User: The target is the secretion system C-terminal sorting domain-containing protein from Winogradskyella psychrotolerans.

Target sequence: MNIYPNPVSDNLFISKPNSEVLDVVLYDIYGNSVLQQKTIGESVDVSILTEGIYFIEISSENGRRIQKIIKA

Starting nanobody sequence: QVQLQESGGGLVQAGGSLRLSCTVSGRAEDIENMGWFRQAAGKGREFVAAMFEDVKFTYHTDSVKGRFTISKDSAKNTMYLQMNSLKPEDTAVYYCAHSNSIEIEDDSDDWENWGQGTQVTVSS

Predicted structure:
Amino acid sequence: MNIYPNPVSDNLFISKPNSEVLDVVLYDIYGNSVLQQKTIGESVDVSILTEGIYFIEISSENGRRIQKIIKA
Amino acid sequence: QVQLQESGGGLVQAGGSLRLSCTVSGRAEDIENMGWFRQAAGKGREFVAAMFEDVKFTYHTDSVKGRFTISKDSAKNTMYLQMNSLKPEDTAVYYCAHSNSIEIEDDSDDWENWGQGTQVTVSS
């Protein structure tokens, strides 16, 4: 699973080897949830977020991943 | 090179508490992420908690959220795992690890160096 681009301006793309439903949560550096989305598409619109550091949590029945994202 | 050593494990009754320590030696300033894993007998190593060092963002798995707290004392180069409301299911060898990746997976393959482990046994 790849999450790009990083830094990101408008859309994050999630590339994965299979088609599964993903639960996506973005957190600010204080741990607040600022965006939540279920997707089987591969993009998340982050254009509304202010620039800074965020943490994206991606979870499915097959596992969980958290990654630092730089919003430009 | 970074070296990690766990301590603070032991035998505790269900509902009790322990605090694990992970002492970092070597190039501690080069660490970007630290975390805790555990391995129960006959099972694979599972992710417990992590900290992104630069902004002190912490993350805990659902099974320990609200019960376990990761923290760090930077003056002592020591990461902690405070474990409260312990259950027999928490019995495992606990490992600390570090990663210099910008990502943390609940898969142990992405972690670079590991401690020796400390046994936690929770009796019913």
């Amino acid at each position: 699973m790849n999450i790009y681009p990083n830094p990101v301006s408008d859309n994050l793309f999630i590339s994965k080897p299979n088609s599964e439903v993903l639960d996506v949560v973005l957190y600010d550096i204080y741990g607040n949830s600022v965006l939540q989305q279920k997707t089987i598409g591969e993009s998340v619109d982050v254009s509304i977020l202010t620039e800074g550091i965020y943490f994206i949590e991606i979870s499915s029945e097959n596992g969980r991943r958290i990654q630092k994202i730089i919003k430009a | 090179q970074v070296q990690l050593q766990e301590s603070g494990g032991g035998l505790v009754q269900a509902g009790g508490s322990l605090r694990l320590s992970c002492t970092v030696s070597g190039r501690a300033e080069d660490i970007e992420n630290m975390g805790w894993f555990r391995q129960a007998a006959g099972k694979g190593r599972e992710f417990v908690a992590a900290m992104f060092e630069d902004v002190k963002f912490t993350y805990h798995t659902d099974s320990v959220k609200g019960r376990f707290t990761i923290s760090k004392d930077s003056a002592k180069n020591t990461m902690y795992l405070q474990m409260n409301s312990l259950k027999p299911e928490d019995t495992a060898v606990y490992y600390c690890a570090h990663s210099n990746s910008i990502e943390i997976e609940d898969d142990s393959d992405d972690w670079e160096n590991w401690g020796q482990g400390t046994q936690v046994t929770v009796s019913s």

Reply: All structures and binding outcomes here are computed predictions, not measurements.

User: Does p.Tyr59Met/p.Asp106Asn in the binder hurt or help binding?

Reply: It is predicted to hurt. Neither the starting design nor this CDR2 and CDR3 mutant docks convincingly, so contacts cannot explain why.

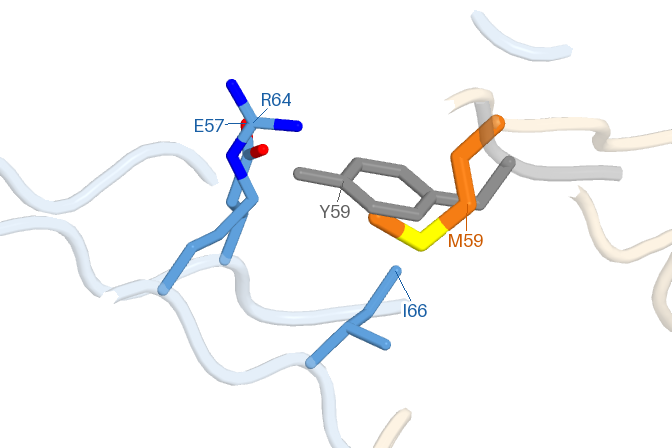
The binder's p.Tyr59Met, old side chain gray and new one orange, with target Glu57, Arg64 and Ile66 in blue. Here and below, any dashes link polar atoms that lie close in one sampled model; the text goes by what most predictions agree on, which may be fewer bonds.

User: Is p.Phe52Met/p.Asp106Ser/p.Asp107Arg neutral for binding?

Reply: Yes, about neutral in the prediction. The binder's placement stays uncertain, and the starting design remains the running best.

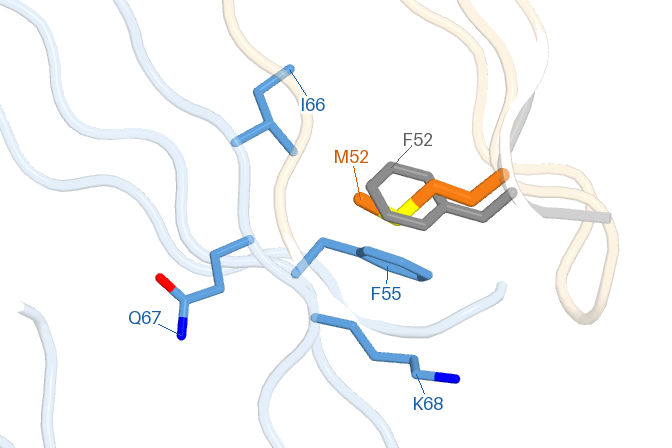
The p.Phe52Met change beside target Phe55, Ile66, Gln67 and Lys68.

User: Does p.Phe52Glu/p.Phe57Leu make a weaker binder?

Reply: Yes, it is modelled as weaker. Losing two CDR2 aromatic rings may remove useful hydrophobic surface, but no reliable structure confirms that.

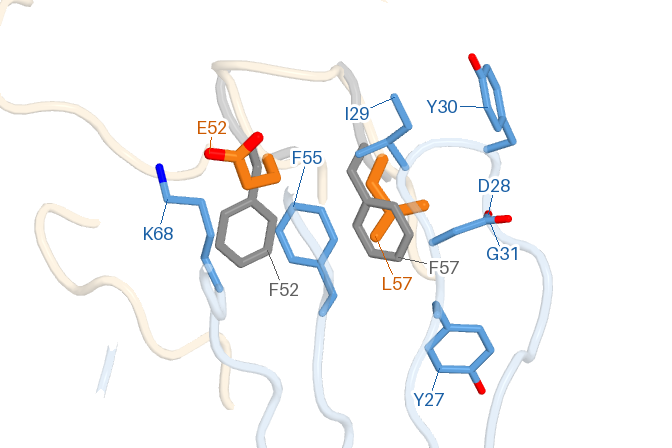
The p.Phe52Glu/p.Phe57Leu changes, with target residues including Tyr27, Phe55 and Lys68.

User: What happens to predicted affinity with p.Phe52Met/p.Asp106Ser?

Reply: It holds about steady, again without a dependable binding mode. The running best is unchanged.

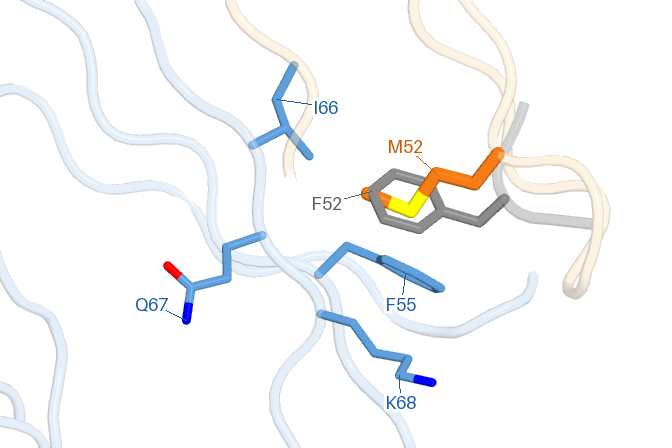
Target Phe55, Ile66, Gln67 and Lys68 around p.Phe52Met.

User: Does p.Phe52Met/p.Glu105Ser help or hurt?

Reply: It is predicted to help, and becomes the running best. The binder now settles against the target's strands. In CDR2, Met52 packs against target Phe55, Ile66 and Gln67, a largely hydrophobic patch that plausibly suits a flexible nonpolar chain. In CDR3, Ser105 hydrogen-bonds to target Arg65. Earlier Met52 mutants bring no gain, so Ser105 or the pairing may be responsible.

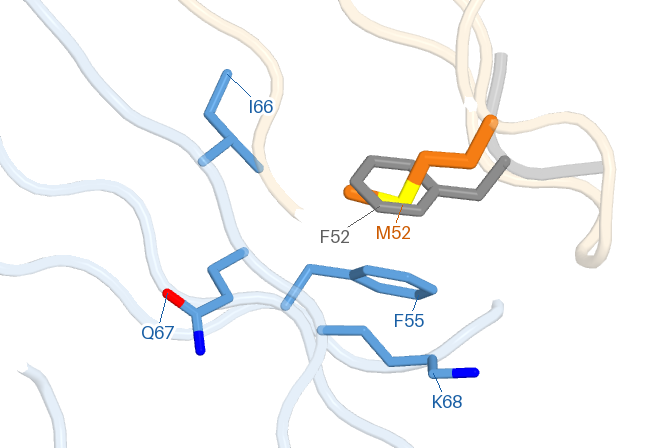
The p.Phe52Met change with target Phe55, Ile66, Gln67 and Lys68.

User: Is p.Lys56Arg/p.Asp107Tyr neutral?

Reply: No, it is computed to be detrimental. Binder Lys56 has no lasting contact and Asp107 only grazes target Arg65, yet the mutant loses its defined placement. Such sparse contacts leave this unexplained.

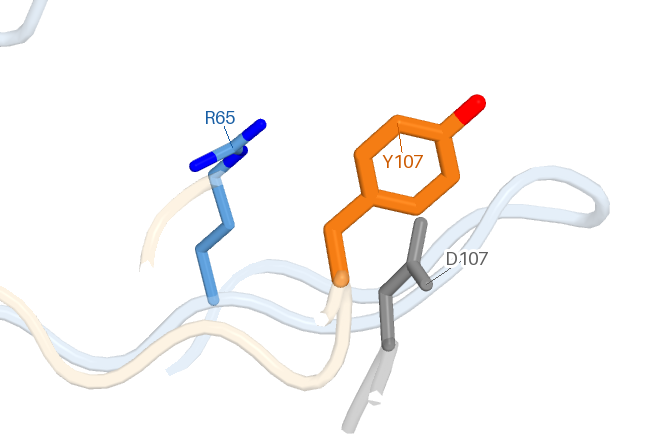
The p.Asp107Tyr change near target Arg65.

User: Does p.Ile104Met/p.Asp106Ile weaken binding?

Reply: Yes, predicted binding is far weaker, with no reliable docking. In the running best, Ile104 and Asp106 form backbone-to-backbone hydrogen bonds with target Ile66 and Arg64, respectively, and pack against them. The new side chains may disturb this strand pairing, though neither can be blamed alone.

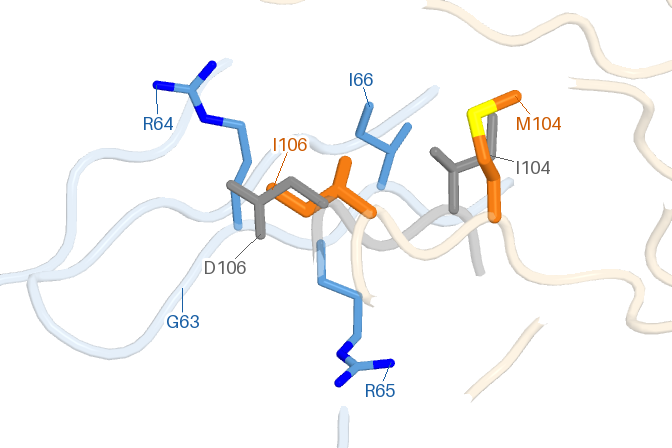
The p.Ile104Met/p.Asp106Ile changes along target Gly63 to Ile66.

User: How does predicted affinity respond to p.Tyr59Phe/p.Asp106Glu?

Reply: It falls, and the placement becomes uncertain. Binder Tyr59 hydrogen-bonds to target Glu57 and Arg64, and phenylalanine lacks its hydroxyl. The longer Glu106 might also fit poorly beside target Gly63 and Arg64.

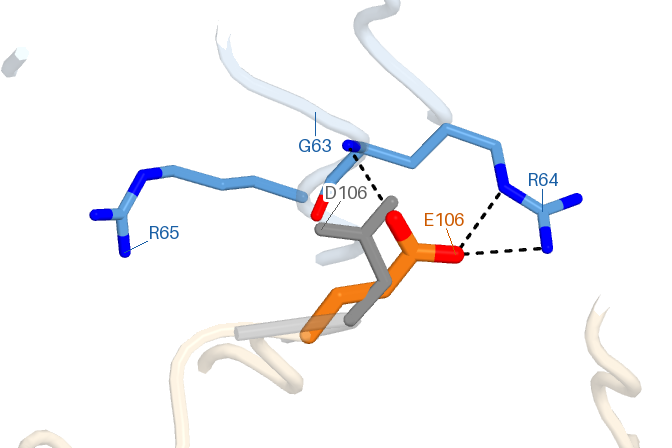
The p.Asp106Glu change beside target Gly63, Arg64 and Arg65.

User: Say whether p.Ile102Asn/p.Ser105Glu hurts or helps.

Reply: It hurts predicted binding. Binder Ile102 rests against target Gln67, whereas Asn102 only brushes Gln67 and Lys68. Restored Glu105 trades serine's hydrogen bond for a salt bridge with target Arg65, so adding a charge pair does not ensure a gain.

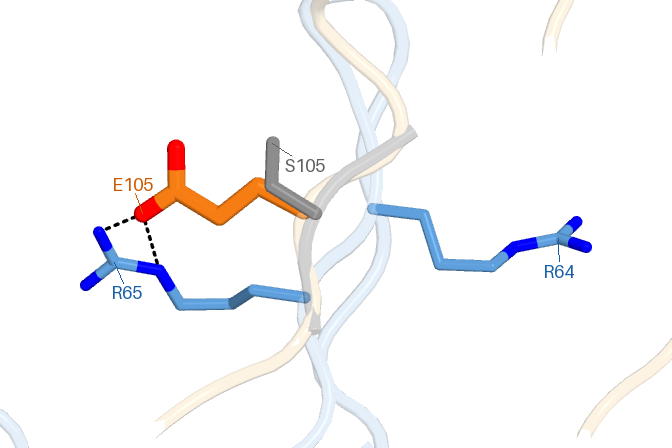
The p.Ser105Glu change with target Arg64 and Arg65.

User: Is p.Tyr59Trp/p.Asp110Trp neutral as far as binding goes?

Reply: No, it is modelled as detrimental. Binder Trp59 keeps the hydrogen bond to target Glu57 but loses the one to Arg64, while Trp110 replaces a salt bridge to target Arg65 with packing. Binder Ile104 also stops packing against target Ile66. These losses apparently outweigh new contacts from binder Phe57, His60 and Ile102.

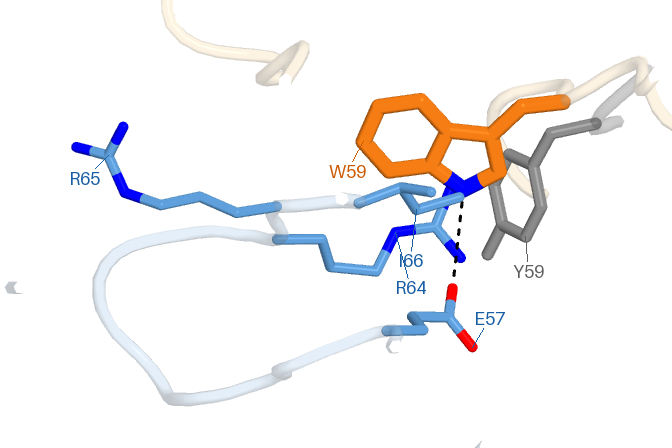
The p.Tyr59Trp change among target Glu57, Arg64, Arg65 and Ile66.

User: Is the p.Ile102Ser/p.Ser105Phe mutant a weaker binder?

Reply: No, predicted binding is essentially unchanged, and the running best stays. Ser102 gives up the contact with target Gln67, Phe105 lies against target Arg65 without a hydrogen bond, and binder Glu103 stops packing there. Those contacts seem dispensable here.

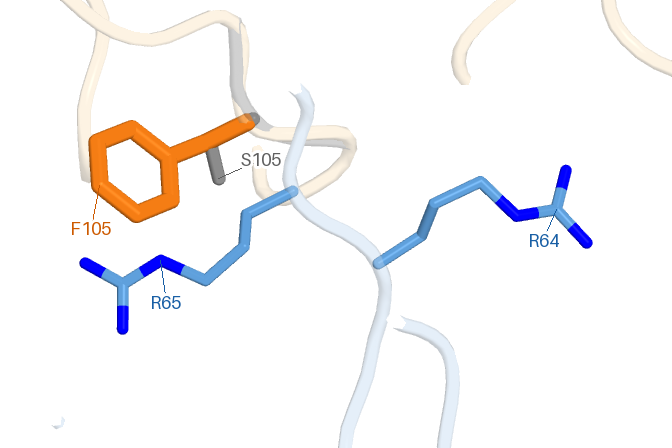
The p.Ser105Phe change near target Arg64 and Arg65.

User: Describe the effect of p.Val55Glu/p.Asp106Ser on predicted affinity.

Reply: It rises, making this the running best. In CDR2, Glu55 keeps valine's contact with target Phe55 and adds a salt bridge to target Lys68. Ser106 loses aspartate's packing but preserves the backbone pairing with target Arg64, and binder Phe57 gains contact with target Tyr27. The salt bridge is a plausible contributor, though it is not tested alone.

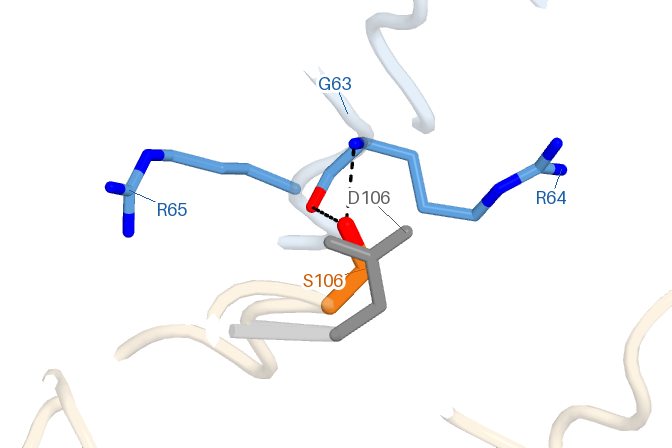
The p.Asp106Ser change beside target Gly63, Arg64 and Arg65.

User: Does p.Glu53Leu/p.Glu112Asp hurt or help?

Reply: It helps in the prediction, and both changes join the running best. Neither position steadily touches the target, before or after. Binder Ser106 gains packing against target Arg64, but the cause of the improvement is unclear and may be indirect.

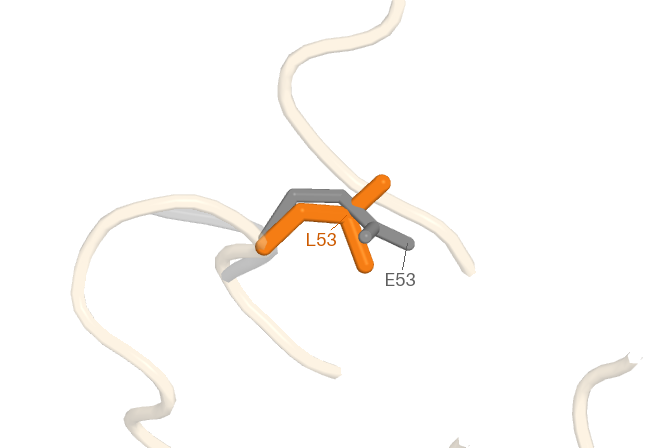
The p.Glu53Leu change, with no target residue close enough to draw.

User: Is p.Phe57Pro/p.Ser105His neutral?

Reply: No, it is predicted to be highly detrimental, leaving no trustworthy placement. Binder Phe57 sits against target Tyr27, Phe55 and Ile66, while Ser105 now only skims target Arg64 and Arg65. Proline removes the aromatic ring and constrains the backbone, making it the likelier cause, although His105 may contribute.

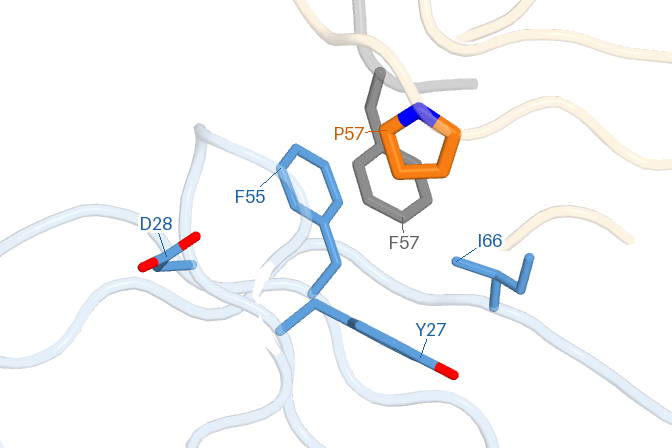
The p.Phe57Pro change with target Tyr27, Asp28, Phe55 and Ile66.

User: Does p.Asn100Tyr/p.Asp107Arg weaken the binder?

Reply: No, modelled binding stays about the same, so the running best stands. Binder position 100 has no stable contact either way. Asp107 has none either, while Arg107 brings a like charge near target Arg65, seemingly without net cost.

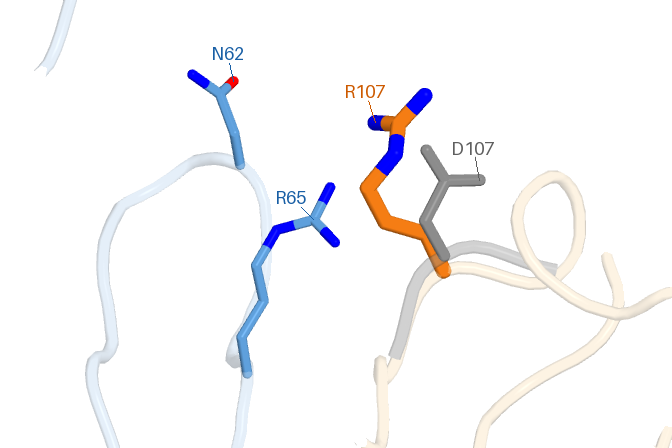
The p.Asp107Arg change near target Asn62 and Arg65.

User: What does p.Asp109Gly/p.Trp111Tyr do to predicted affinity?

Reply: It holds roughly steady, and neither change is kept. These CDR3 positions make no persistent target contact in either form, though binder Ser105 picks up packing against target Arg65.

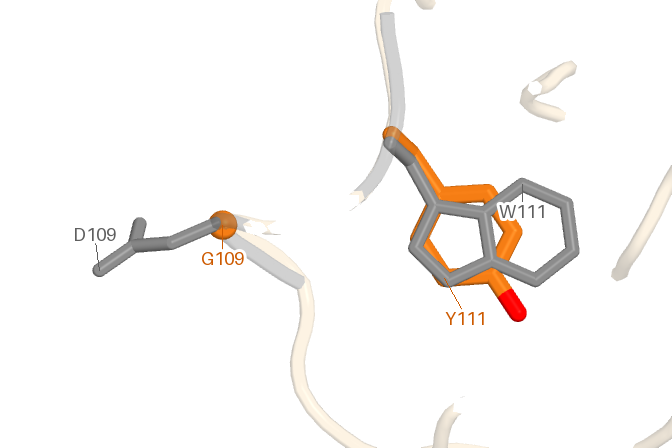
The p.Asp109Gly/p.Trp111Tyr changes, with no target residue near enough to show.

User: Does p.Asn100Tyr/p.Ile102Ala/p.Asp107Arg help or hurt?

Reply: It is predicted to help, and becomes the running best. Tyr100 again lacks steady contact, and Arg107 again lies near target Arg65. That pair is neutral by itself, which points to Ala102, at least in this combination. Ile102 only grazes target Ile66 and Gln67, and alanine makes no lasting contact, so the contacts do not explain the gain. A smaller side chain may let CDR3 settle more easily.

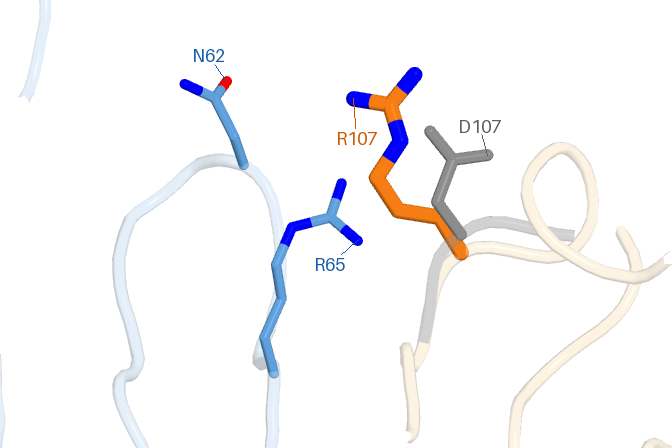
Target Asn62 and Arg65 beside p.Asp107Arg.

User: Which design is best overall?

Reply: That last mutant, which is predicted to bind far better than the start, with moderate confidence in its interface.

Its sequence: QVQLQESGGGLVQAGGSLRLSCTVSGRAEDIENMGWFRQAAGKGREFVAAMMLDEKFTYHTDSVKGRFTISKDSAKNTMYLQMNSLKPEDTAVYYCAHSYSAEISSRSDDWDNWGQGTQVTVSS

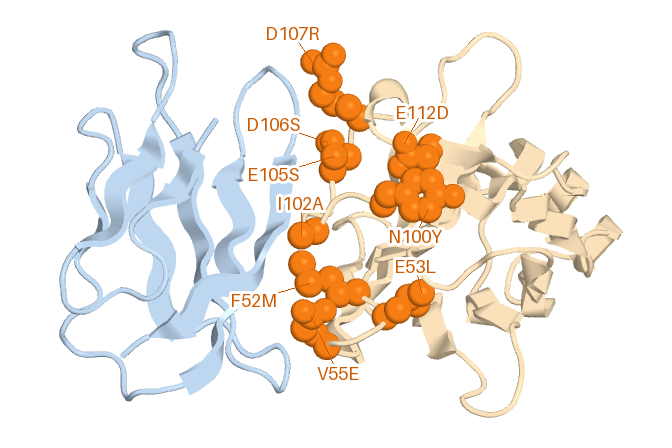
The whole final complex, target pale blue and binder pale orange, with side chains that differ from the start as orange spheres.

User: What does this target want from a binder?

Reply: The predictions favor hydrophobic CDR2 side chains, Met52 and aromatic Phe57, over the target's Tyr27, Phe55 and Ile66 patch. Beside them, binder Tyr59 hydrogen-bonds to target Glu57 and Arg64, and acidic Glu55 meets target Lys68.

In CDR3, they favor Ile104 and a small polar residue at 106, pairing backbones with target Ile66 and Arg64. Binder Glu103 and Asp110 form salt bridges with target Arg65, which also hydrogen-bonds to Ser105. Alanine appears preferable to isoleucine at binder position 102.

They argue against removing the ring at binder position 57, replacing Tyr59 or Asp110, restoring Glu105, or disturbing the paired backbone at 104 and 106. Each warning comes from mutants with several changes, so individual blame remains an inference.